# Side-chain swaps in a nanobody against a sunflower leucine-rich repeat protein

The target was a putative leucine-rich repeat domain, L domain-like protein from Helianthus annuus.

Target sequence: MKAFGDLQLPNLISWSTTDCENLESFPDLQLSKLTMLKEMDIRYCPMMDASFPRGLWPPNLCSLKIGGLKKPISEWGYQNFPASLVKLELRGEPDVRNFSQLSHFFPSSLTSLDIYEFHNLESVSRGLQHLTSLQHLTISRCPKVNDLPETLLPSLLSLTILYGCPKLKERCEGRGSHYWPLISHIPKIQIEWRYLFIKYPLIYI

Starting nanobody, numbered sequentially rather than by an antibody scheme: QVQLQESGGGLVQAGGSLRLSCAVSGINFSGSDMYWYRQAPGKQRELVAIISIRGSTDYADSAKGRFTISRDNTKNTVYLQMDNLKPEDTAVYYCNAEYGFSSYWGQGTQVTVSS

Predicted structure:
């Protein structure tokens, strides 16, 4: 995918540049002018320097997928994300062991957070406390994660633990598990490929 | 336009093998998560296997140990190798690609396993 050559950039609602080996930069000034852009995907562009200085994010951006860029997000400074940003997917940050390393990165406007492929991440219990609007949490391919952000669990509408999370699966699956007392209220719990629980079972025998 | 075209289905006896293929055009295949689903008559469509953008794989419990998903980014193709097939594997199998914020489906290929 090239950083240029898109048709009708000013009217663009959705942009994806996944797996772009040679892409090195966005033109920073053009991103802030993309007032119609709602969704942006910039994953696995290893030559991309995504240190976005102040206010360069698309002003009405609602959903961002990011990760696998030249500069790891743990090394970014504060990001002035628009207040409209409610969905964030993060992928592949090998230097992150604890989300306290990223607490400055997560905007408080988030209602949905997806974290994929954090192979060395051990804990998500800290660094997320300010996400008081969070309703949906998804974790996948995070083999070392063994905890949940307990202060956020009461407000979740969904918790999804996909493949590659053996420690977290063990601690969340079933009535005798460590986390069951803290997550059993959540209306939608999905572990791997199936919904396991609904807070109030609809079928009674 | 985006096209996903499955092939390789057919009739096979229990214990046999089939290899499904799905050729993808019109999107960046290497930037897509790829899935196989199946749907038996009168049942809901169910996920069978995933292969991620980075090549990591996972399987439904019904497929583990018998099915293998793989991809060839030079041919824009995802595969499902199905071994030790059982009559309960009889279904239409669908290829699914997720790229960016969009989801794309193939037309499906029939797999029928006779006892």
């Amino acid at each position: 995918m090239k950083a240029f050559g898109d048709l009708q950039l000013p009217n663009l609602i959705s942009w994806s540049t996944t797996d772009c080996e040679n892409l090195e930069s966005f033109p920073d000034l053009q991103l802030s002018k993309l007032t119609m852009l709602k969704e942006m995907d910039i994953r696995y562009c290893p030559m991309m320097d995504a240190s976005f200085p102040r206010g360069l994010w698309p002003p009405n951006l609602c959903s961002l997928k990011i990760g696998g860029l030249k500069k790891p997000i743990s090394e970014w400074g504060y990001q002035n994300f628009p207040a409209s940003l409610v969905k964030l997917e993060l992928r592949g940050e090998p230097d992150v062991r604890n989300f306290s390393q990223l607490s400055h990165f997560f905007p408080s406007s988030l209602t949905s957070l997806d974290i994929y492929e954090f192979h060395n991440l051990e804990s998500v219990s800290r660094g997320l406390q300010h996400l008081t609007s969070l309703q949906h949490l998804t974790i996948s391919r995070c083999p070392k994660v063994n905890d949940l952000p307990e202060t956020l669990l009461p407000s979740l509408l969904s918790l999804t633990i996909l493949y590659g999370c053996p420690k977290l699966k063990e601690r969340c699956e079933g009535r005798g598990s460590h986390y069951w007392p803290l997550i059993s209220h959540i209306p939608k719990i999905q572990i791997e490929w199936r919904y396991l629980f609904i807070k109030y079972p609809l079928i009674y025998i | 336009q985006v096209q996903l075209q499955e092939s390789g289905g057919g009739l096979v006896q229990a214990g046999g093998s089939l290899r499904l293929s799905c050729a993808v055009s019109g999107i960046n295949f290497s930037g897509s998560d790829m899935y196989w689903y199946r749907q038996a008559p009168g049942k809901q469509r169910e996920l069978v296997a995933i292969i991620s953008i980075r090549g990591s794989t996972d399987y439904a419990d019904s497929a583990k140990g018998r099915f293998t998903i793989s991809r060839d980014n030079t041919k824009n193709t995802v595969y499902l190798q199905m071994d030790n097939l059982k009559p309960e594997d009889t279904a239409v199998y669908y290829c699914n690609a997720e790229y960016g914020f969009s989801s794309y489906w193939g037309q499906g290929t029939q797999v029928t396993v006779s006892s």

All structures and binding effects described here were computed, not measured.

## 1. S30->T + I53->F + S56->K

This design was predicted to bind much worse than the starting nanobody. Originally, binder S30 hydrogen-bonded to target D19, while I53 and S56 in CDR2 rested against target Y44 and R141. The variant had no reliable placement, so the loss could not be traced to one swap.

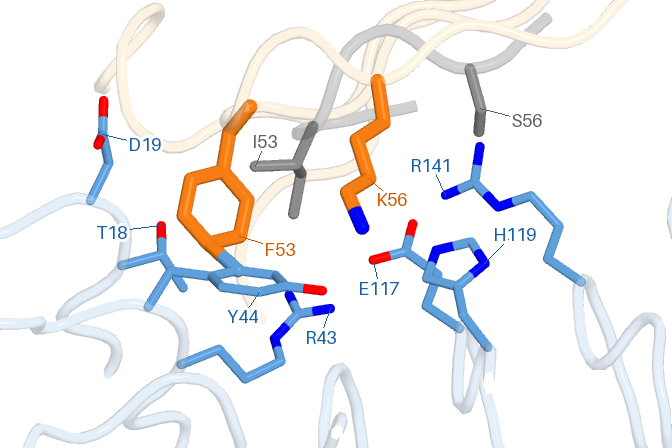
I53->F and S56->K near target Y44 and R141, with old side chains gray, new ones orange and target residues blue. Each close-up shows one of several predicted models, with close polar atoms joined by dashes; only those that persist from model to model count as bonds in the text.

## 2. G31->R + D33->T

With these CDR1 swaps, the nanobody was predicted to bind far more weakly. Binder G31 had only grazed target T18 and D19, but D33 had formed a salt bridge with target R91. Threonine cannot supply that charge, a plausible cost, though no dependable complex emerged to confirm it.

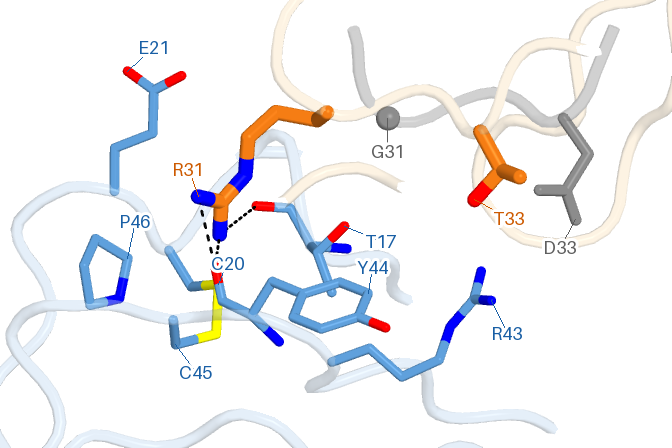
G31->R and D33->T, with target T17, C20 and R43.

## 3. F101->Y

The tyrosine variant was predicted to bind worse. In CDR3, F101 lay against target E39, M40, D41 and K65. Tyrosine kept those neighbors and added hydrogen bonds to target S63 and the nearby backbone. The contacts alone did not explain the loss; perhaps the new bonds failed to repay the cost of stripping water from the hydroxyl.

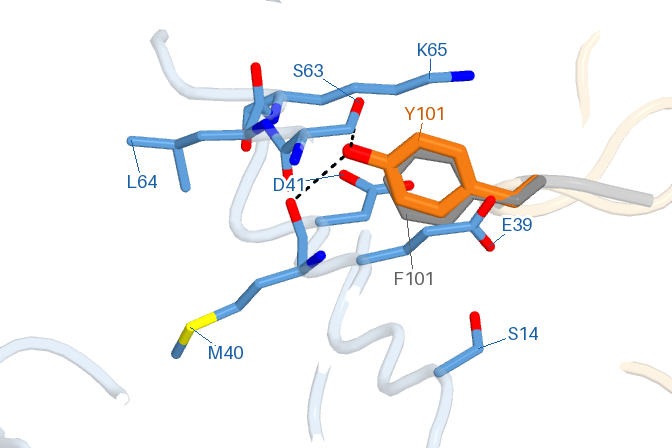
F101->Y among target E39, M40, D41, S63 and K65.

## 4. R54->Y + G100->S

This pair was predicted to bind much worse and left the binding position uncertain. Binder R54 had leaned on target Y44, and the G100 backbone had hydrogen-bonded to target K65. Glycine allows backbone shapes that serine disfavors, but either swap could have been responsible.

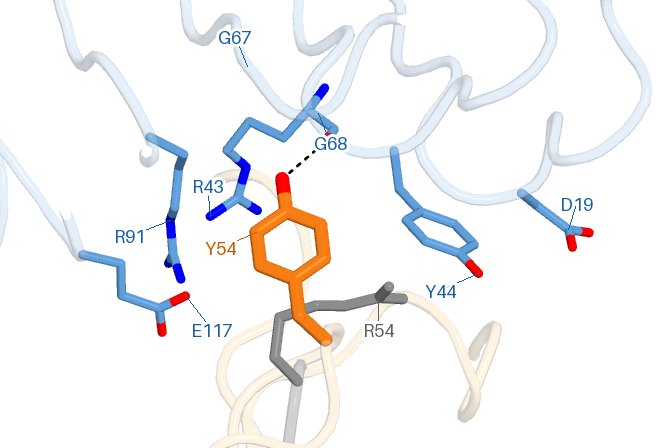
R54->Y near target R43, Y44 and G68.

## 5. F101->K

Lysine alone gave a design predicted to bind far more weakly. It replaced the flat ring lying across target E39, M40, D41 and K65, and no convincing pose remained. Despite its acidic residues, this patch seemed to prefer a broad nonpolar surface to a flexible positive charge.

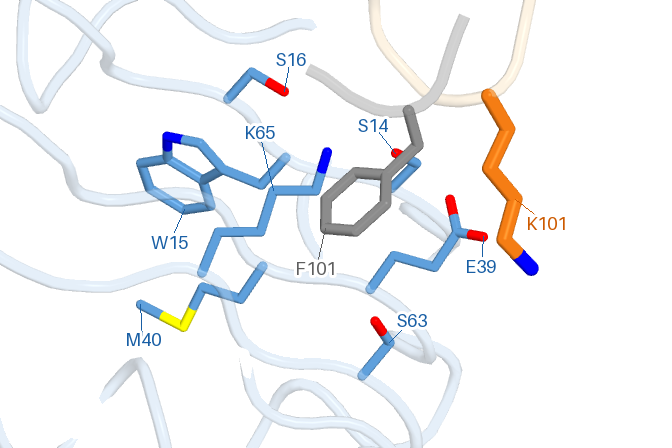
F101->K laid onto the earlier design's pose, beside target E39, M40 and K65.

## 6. G31->H + S52->Y

This design was predicted to bind better and became the current lead. Both small residues had scarcely reached the target; now H31 sat against target C20 and Y52 against target R141. The larger rings plausibly filled empty space, though their contributions were not separated.

The nanobody also shifted. Binder D58 gained a salt bridge with target R141, and framework L47 reached target Y163. Binder Y99 moved its hydrogen bond along the target backbone from S16 to T17, while binder S30 lost its bond to target D19.

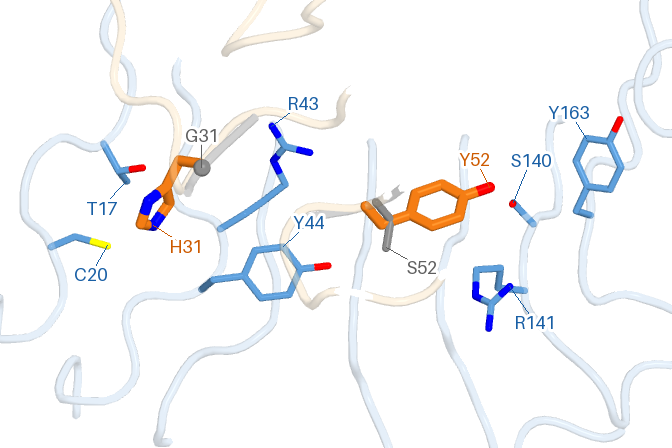
G31->H and S52->Y, with target C20, R141 and Y163.

## 7. D58->E + F101->S

Against the new lead, this variant was predicted to bind much worse. Binder D58 had paired with target R141 and touched target Y163. Glutamate kept the charge on a longer arm, while serine removed the ring at 101. The complex was unresolved, but design 5 made the missing ring a likely contributor.

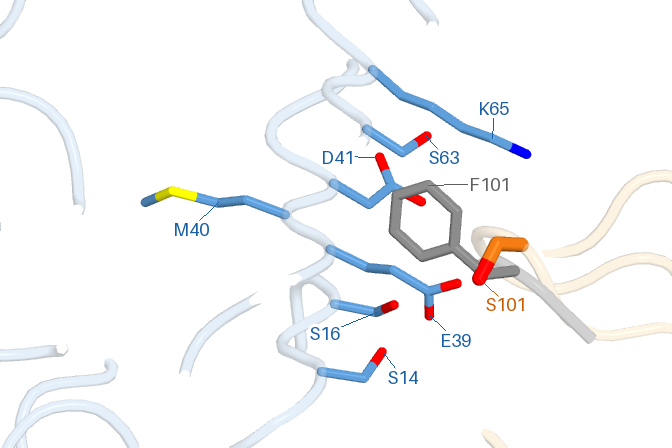
F101->S laid onto the earlier design's pose, near target E39, D41 and K65.

## 8. N28->S + D33->E + T57->A

The nanobody carrying these swaps was predicted to bind more tightly, and all three were kept. Binder S28 settled against target T18, which asparagine had only skimmed. E33 preserved the salt bridge to target R91, and A57, like threonine, hardly met target R141. Binder S56 lost its packing against that arginine. A snugger CDR1 or glutamate's longer reach may have helped.

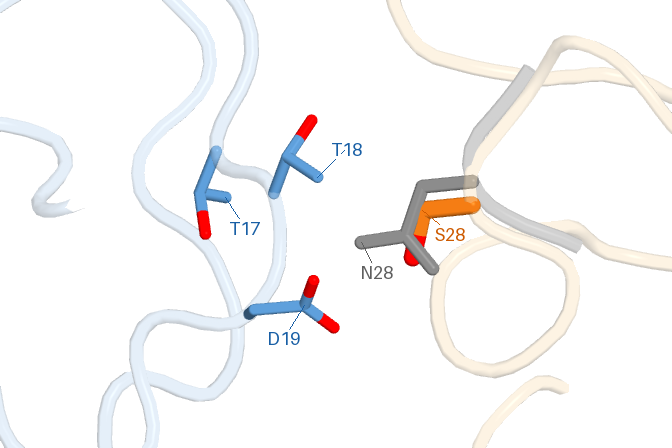
N28->S beside target T17, T18 and D19.

## 9. I50->F + I53->F + D58->N

This CDR2 combination was predicted to bind far worse, with no trustworthy placement. Binder I50 and D58 had contacted target Y163, and I53 had met target Y44. The bulky rings may have crowded those tyrosines, while asparagine removed the charge that paired with target R141.

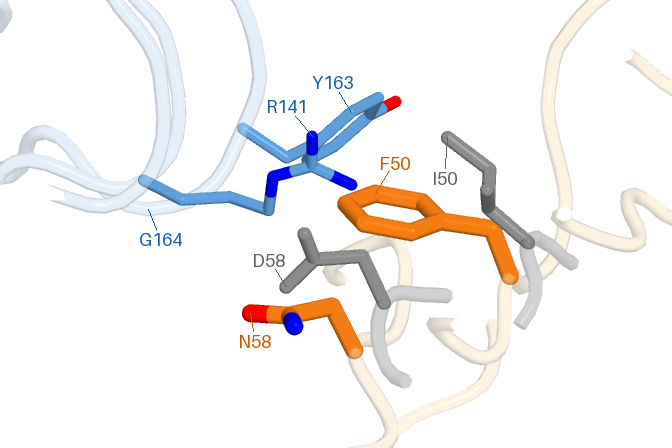
D58->N and I50->F near target R141 and Y163.

## 10. S56->G

The glycine version was predicted to bind better and took over as the current lead. Binder S56 had hydrogen-bonded to target R141, whereas glycine made almost no contact. Losing a bond did not explain the gain; extra backbone freedom may have let CDR2 sit more comfortably.

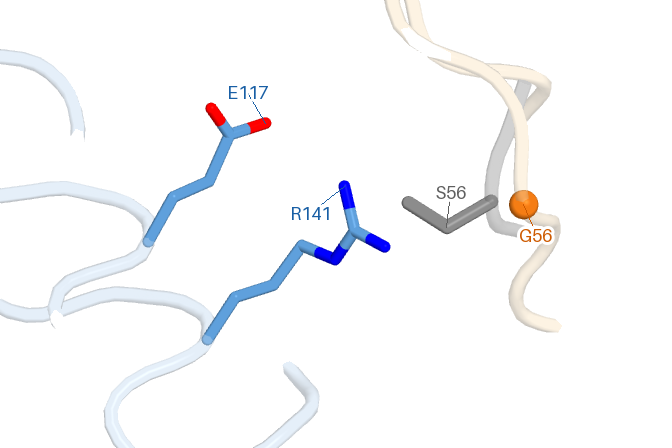
S56->G with target E117 and R141.

## 11. Y35->F + D58->S + F101->N

Together, these swaps produced a nanobody predicted to bind much more weakly. Binder Y35 had rested on target W193, D58 on target Y163, and F101 on the patch around target M40. No clear pose survived. Losing the ring at 101 was again a suspect, although the other swaps also trimmed contacting side chains.

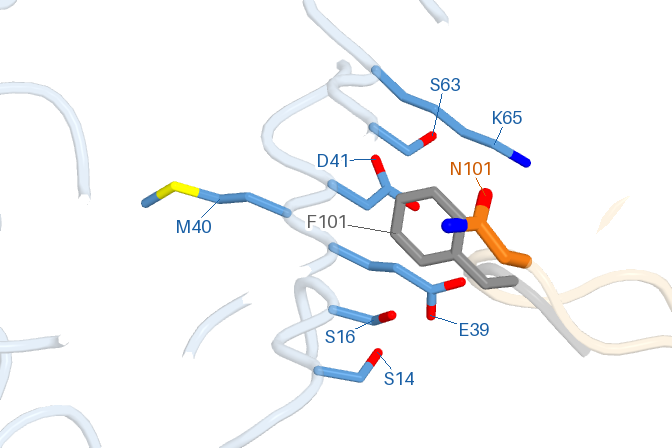
F101->N laid onto the earlier design's pose, near target M40, D41 and K65.

## 12. E33->Y + Y52->Q + D58->N

This design was predicted to bind far worse and could not be placed reliably. It removed the acid paired with target R91 and the ring against target R141, and neutralized the aspartate beside target Y163. Shedding negative charge probably suited this arginine-bearing surface poorly.

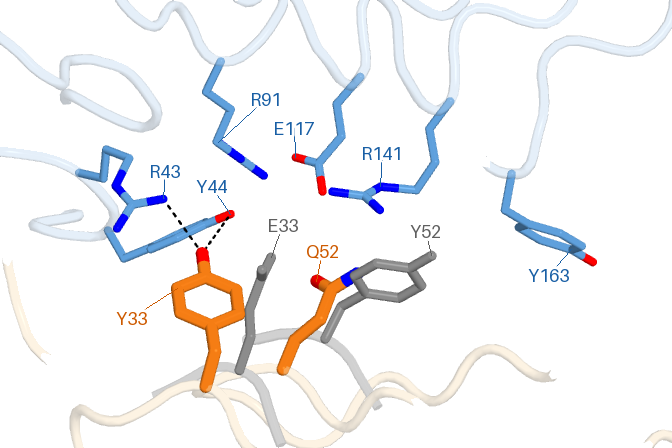
E33->Y and Y52->Q near target R91, E117 and R141.

## 13. R54->Y + F101->V

Here the nanobody was predicted to bind much more weakly, and in a different pose. Binder position 54 left target Y44 and only brushed target R91. V101 lay against target E89, D114, Y116 and T138, away from phenylalanine's patch. A small nonpolar side chain may have been too little to anchor CDR3, though R54->Y confounded that reading.

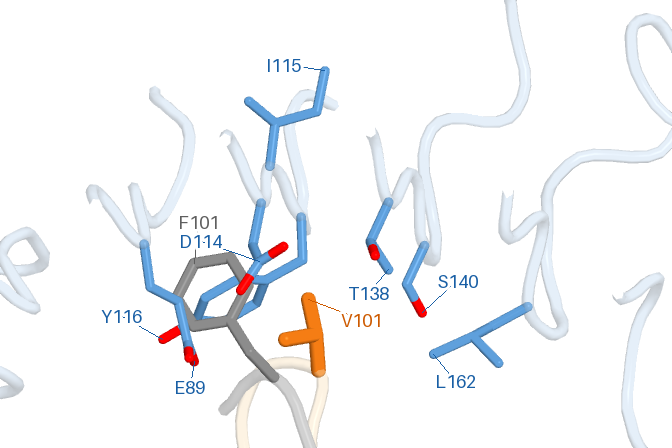
F101->V with the old binder laid onto the new pose, near target E89, D114 and Y116.

## 14. R54->K + G56->E + Y59->H

This trio was predicted to bind about as well as the current lead and was not adopted. Binder K54 still touched target Y44. E56 gained a salt bridge with target R141 but approached the like-charged target E117, and position 59 lost its backbone hydrogen bond to target Y163. Gains and losses may have canceled.

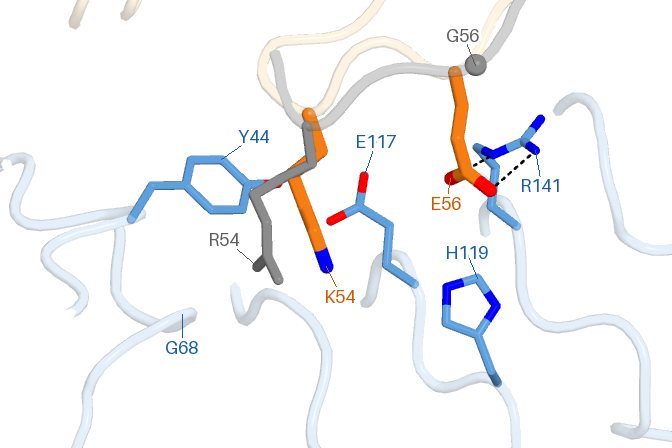
R54->K and G56->E with target Y44, E117 and R141.

## 15. E33->D + Y52->D

The double aspartate design was predicted to bind much worse. Binder D33 formed salt bridges with target R43 and R91, and D52 traded ring packing for a salt bridge with target R141. However, D52 sat near target E117, and binder D61 near target E192. Binder S28 also lost its hydrogen bond to target T18, and I50 its contact with target W193. Since earlier leads had tolerated D33, replacing the ring with an acid seemed the likelier problem.

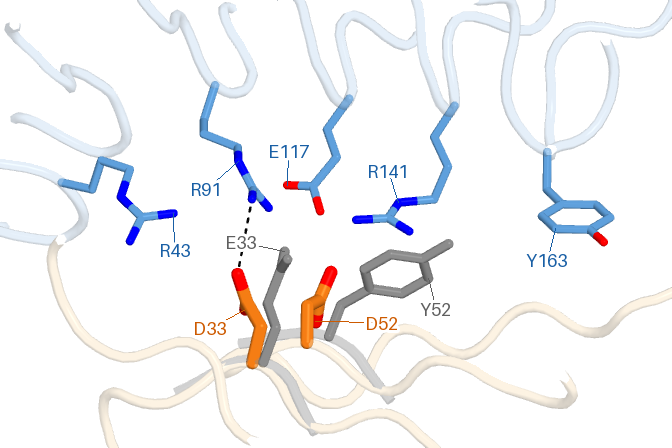
Y52->D and E33->D among target R43, R91, E117 and R141.

## 16. Y59->F

Predicted binding was essentially unchanged, so the current lead kept its tyrosine. Binder position 59 hydrogen-bonded to target Y163 through its backbone in both versions, which probably made the hydroxyl dispensable.

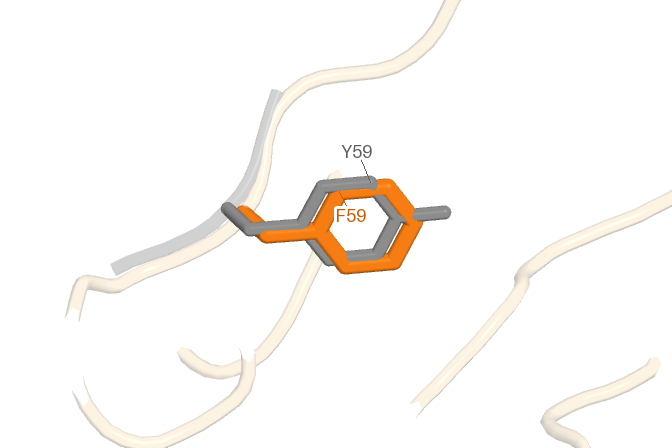
Y59->F, with no target residue close enough to draw.

## 17. I53->V

Valine was predicted to bind about equally well and was not carried forward. It still rested against target Y44, suggesting that a slightly shorter branched side chain sufficed. Elsewhere, the binder's G55 backbone gained a hydrogen bond to target R141, while S28 lost its bond to target T18.

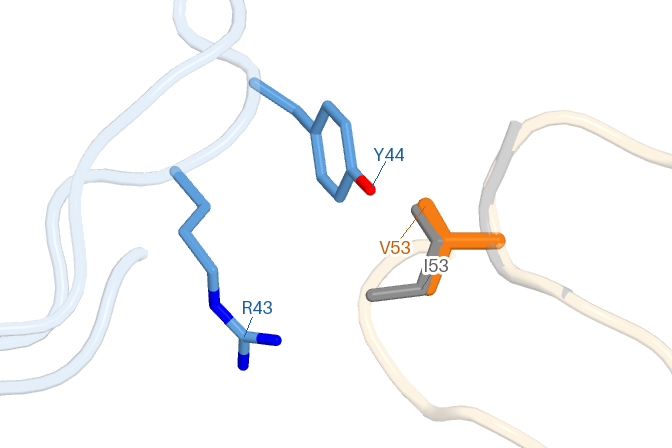
I53->V beside target R43 and Y44.

## 18. S28->T + H31->G + I53->S

These swaps left the nanobody predicted to bind more weakly. Binder S28 had hydrogen-bonded to the backbone of target T18, H31 had met target C20, and I53 had lain against target Y44. Each replacement made only glancing contact, consistent with a looser fit across CDR1 and CDR2.

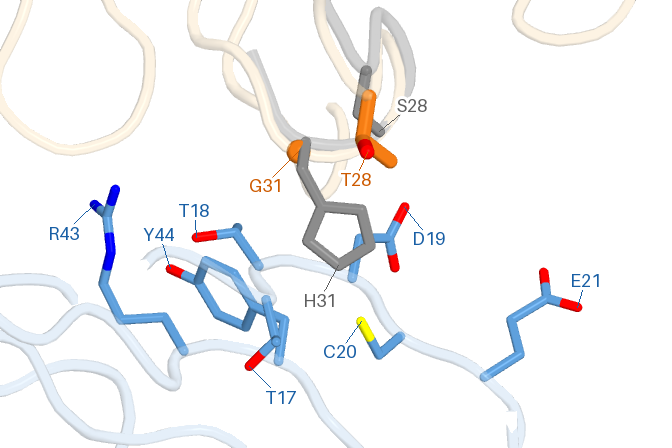
H31->G and S28->T near target T18, D19 and C20.

## What the predictions favored

Design 10 was the best overall and was predicted to bind far better than the start. It carried N28->S + G31->H + D33->E + S52->Y + S56->G + T57->A.

Final sequence: QVQLQESGGGLVQAGGSLRLSCAVSGISFSHSEMYWYRQAPGKQRELVAIIYIRGGADYADSAKGRFTISRDNTKNTVYLQMDNLKPEDTAVYYCNAEYGFSSYWGQGTQVTVSS

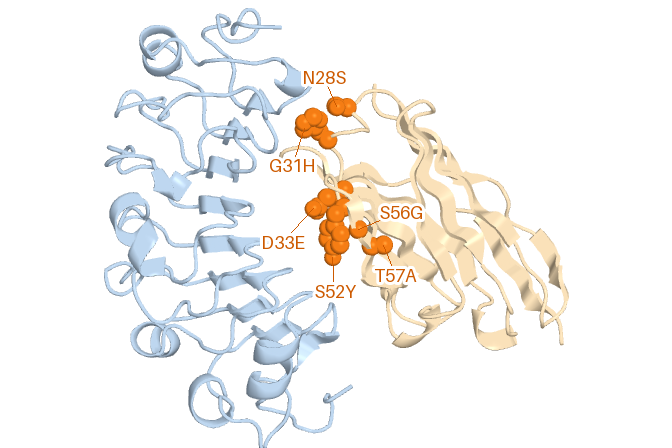
The final complex, with the target pale blue, the binder pale orange and side chains that differ from the start as orange spheres.

The clearest preference was for phenylalanine at binder position 101, against target E39, M40, D41 and K65. Every design that replaced it fared worse, even with tyrosine. Beside it, binder Y99 and G100 supplied hydrogen bonds, while binder Y35, Y37, L47, I50 and D58 covered target Y163 and W193.

The predictions also favored an acid at binder 33 facing target R91, rings at 31 and 52 against target C20 and R141, and serine at 28 beside target T18, although that evidence came from combined swaps. Single swaps supported glycine at binder 56 and either isoleucine or valine at 53, against target Y44.

The changes to avoid were those that stripped away the contacting rings, removed the acids at binder 33 or 58, or put bulky aromatics at 50, 53 or 54, again judging mostly from combinations. Extra hydrogen bonds and salt bridges did not guarantee tighter predicted binding, particularly when an acid reaching for target R141 also landed beside target E117.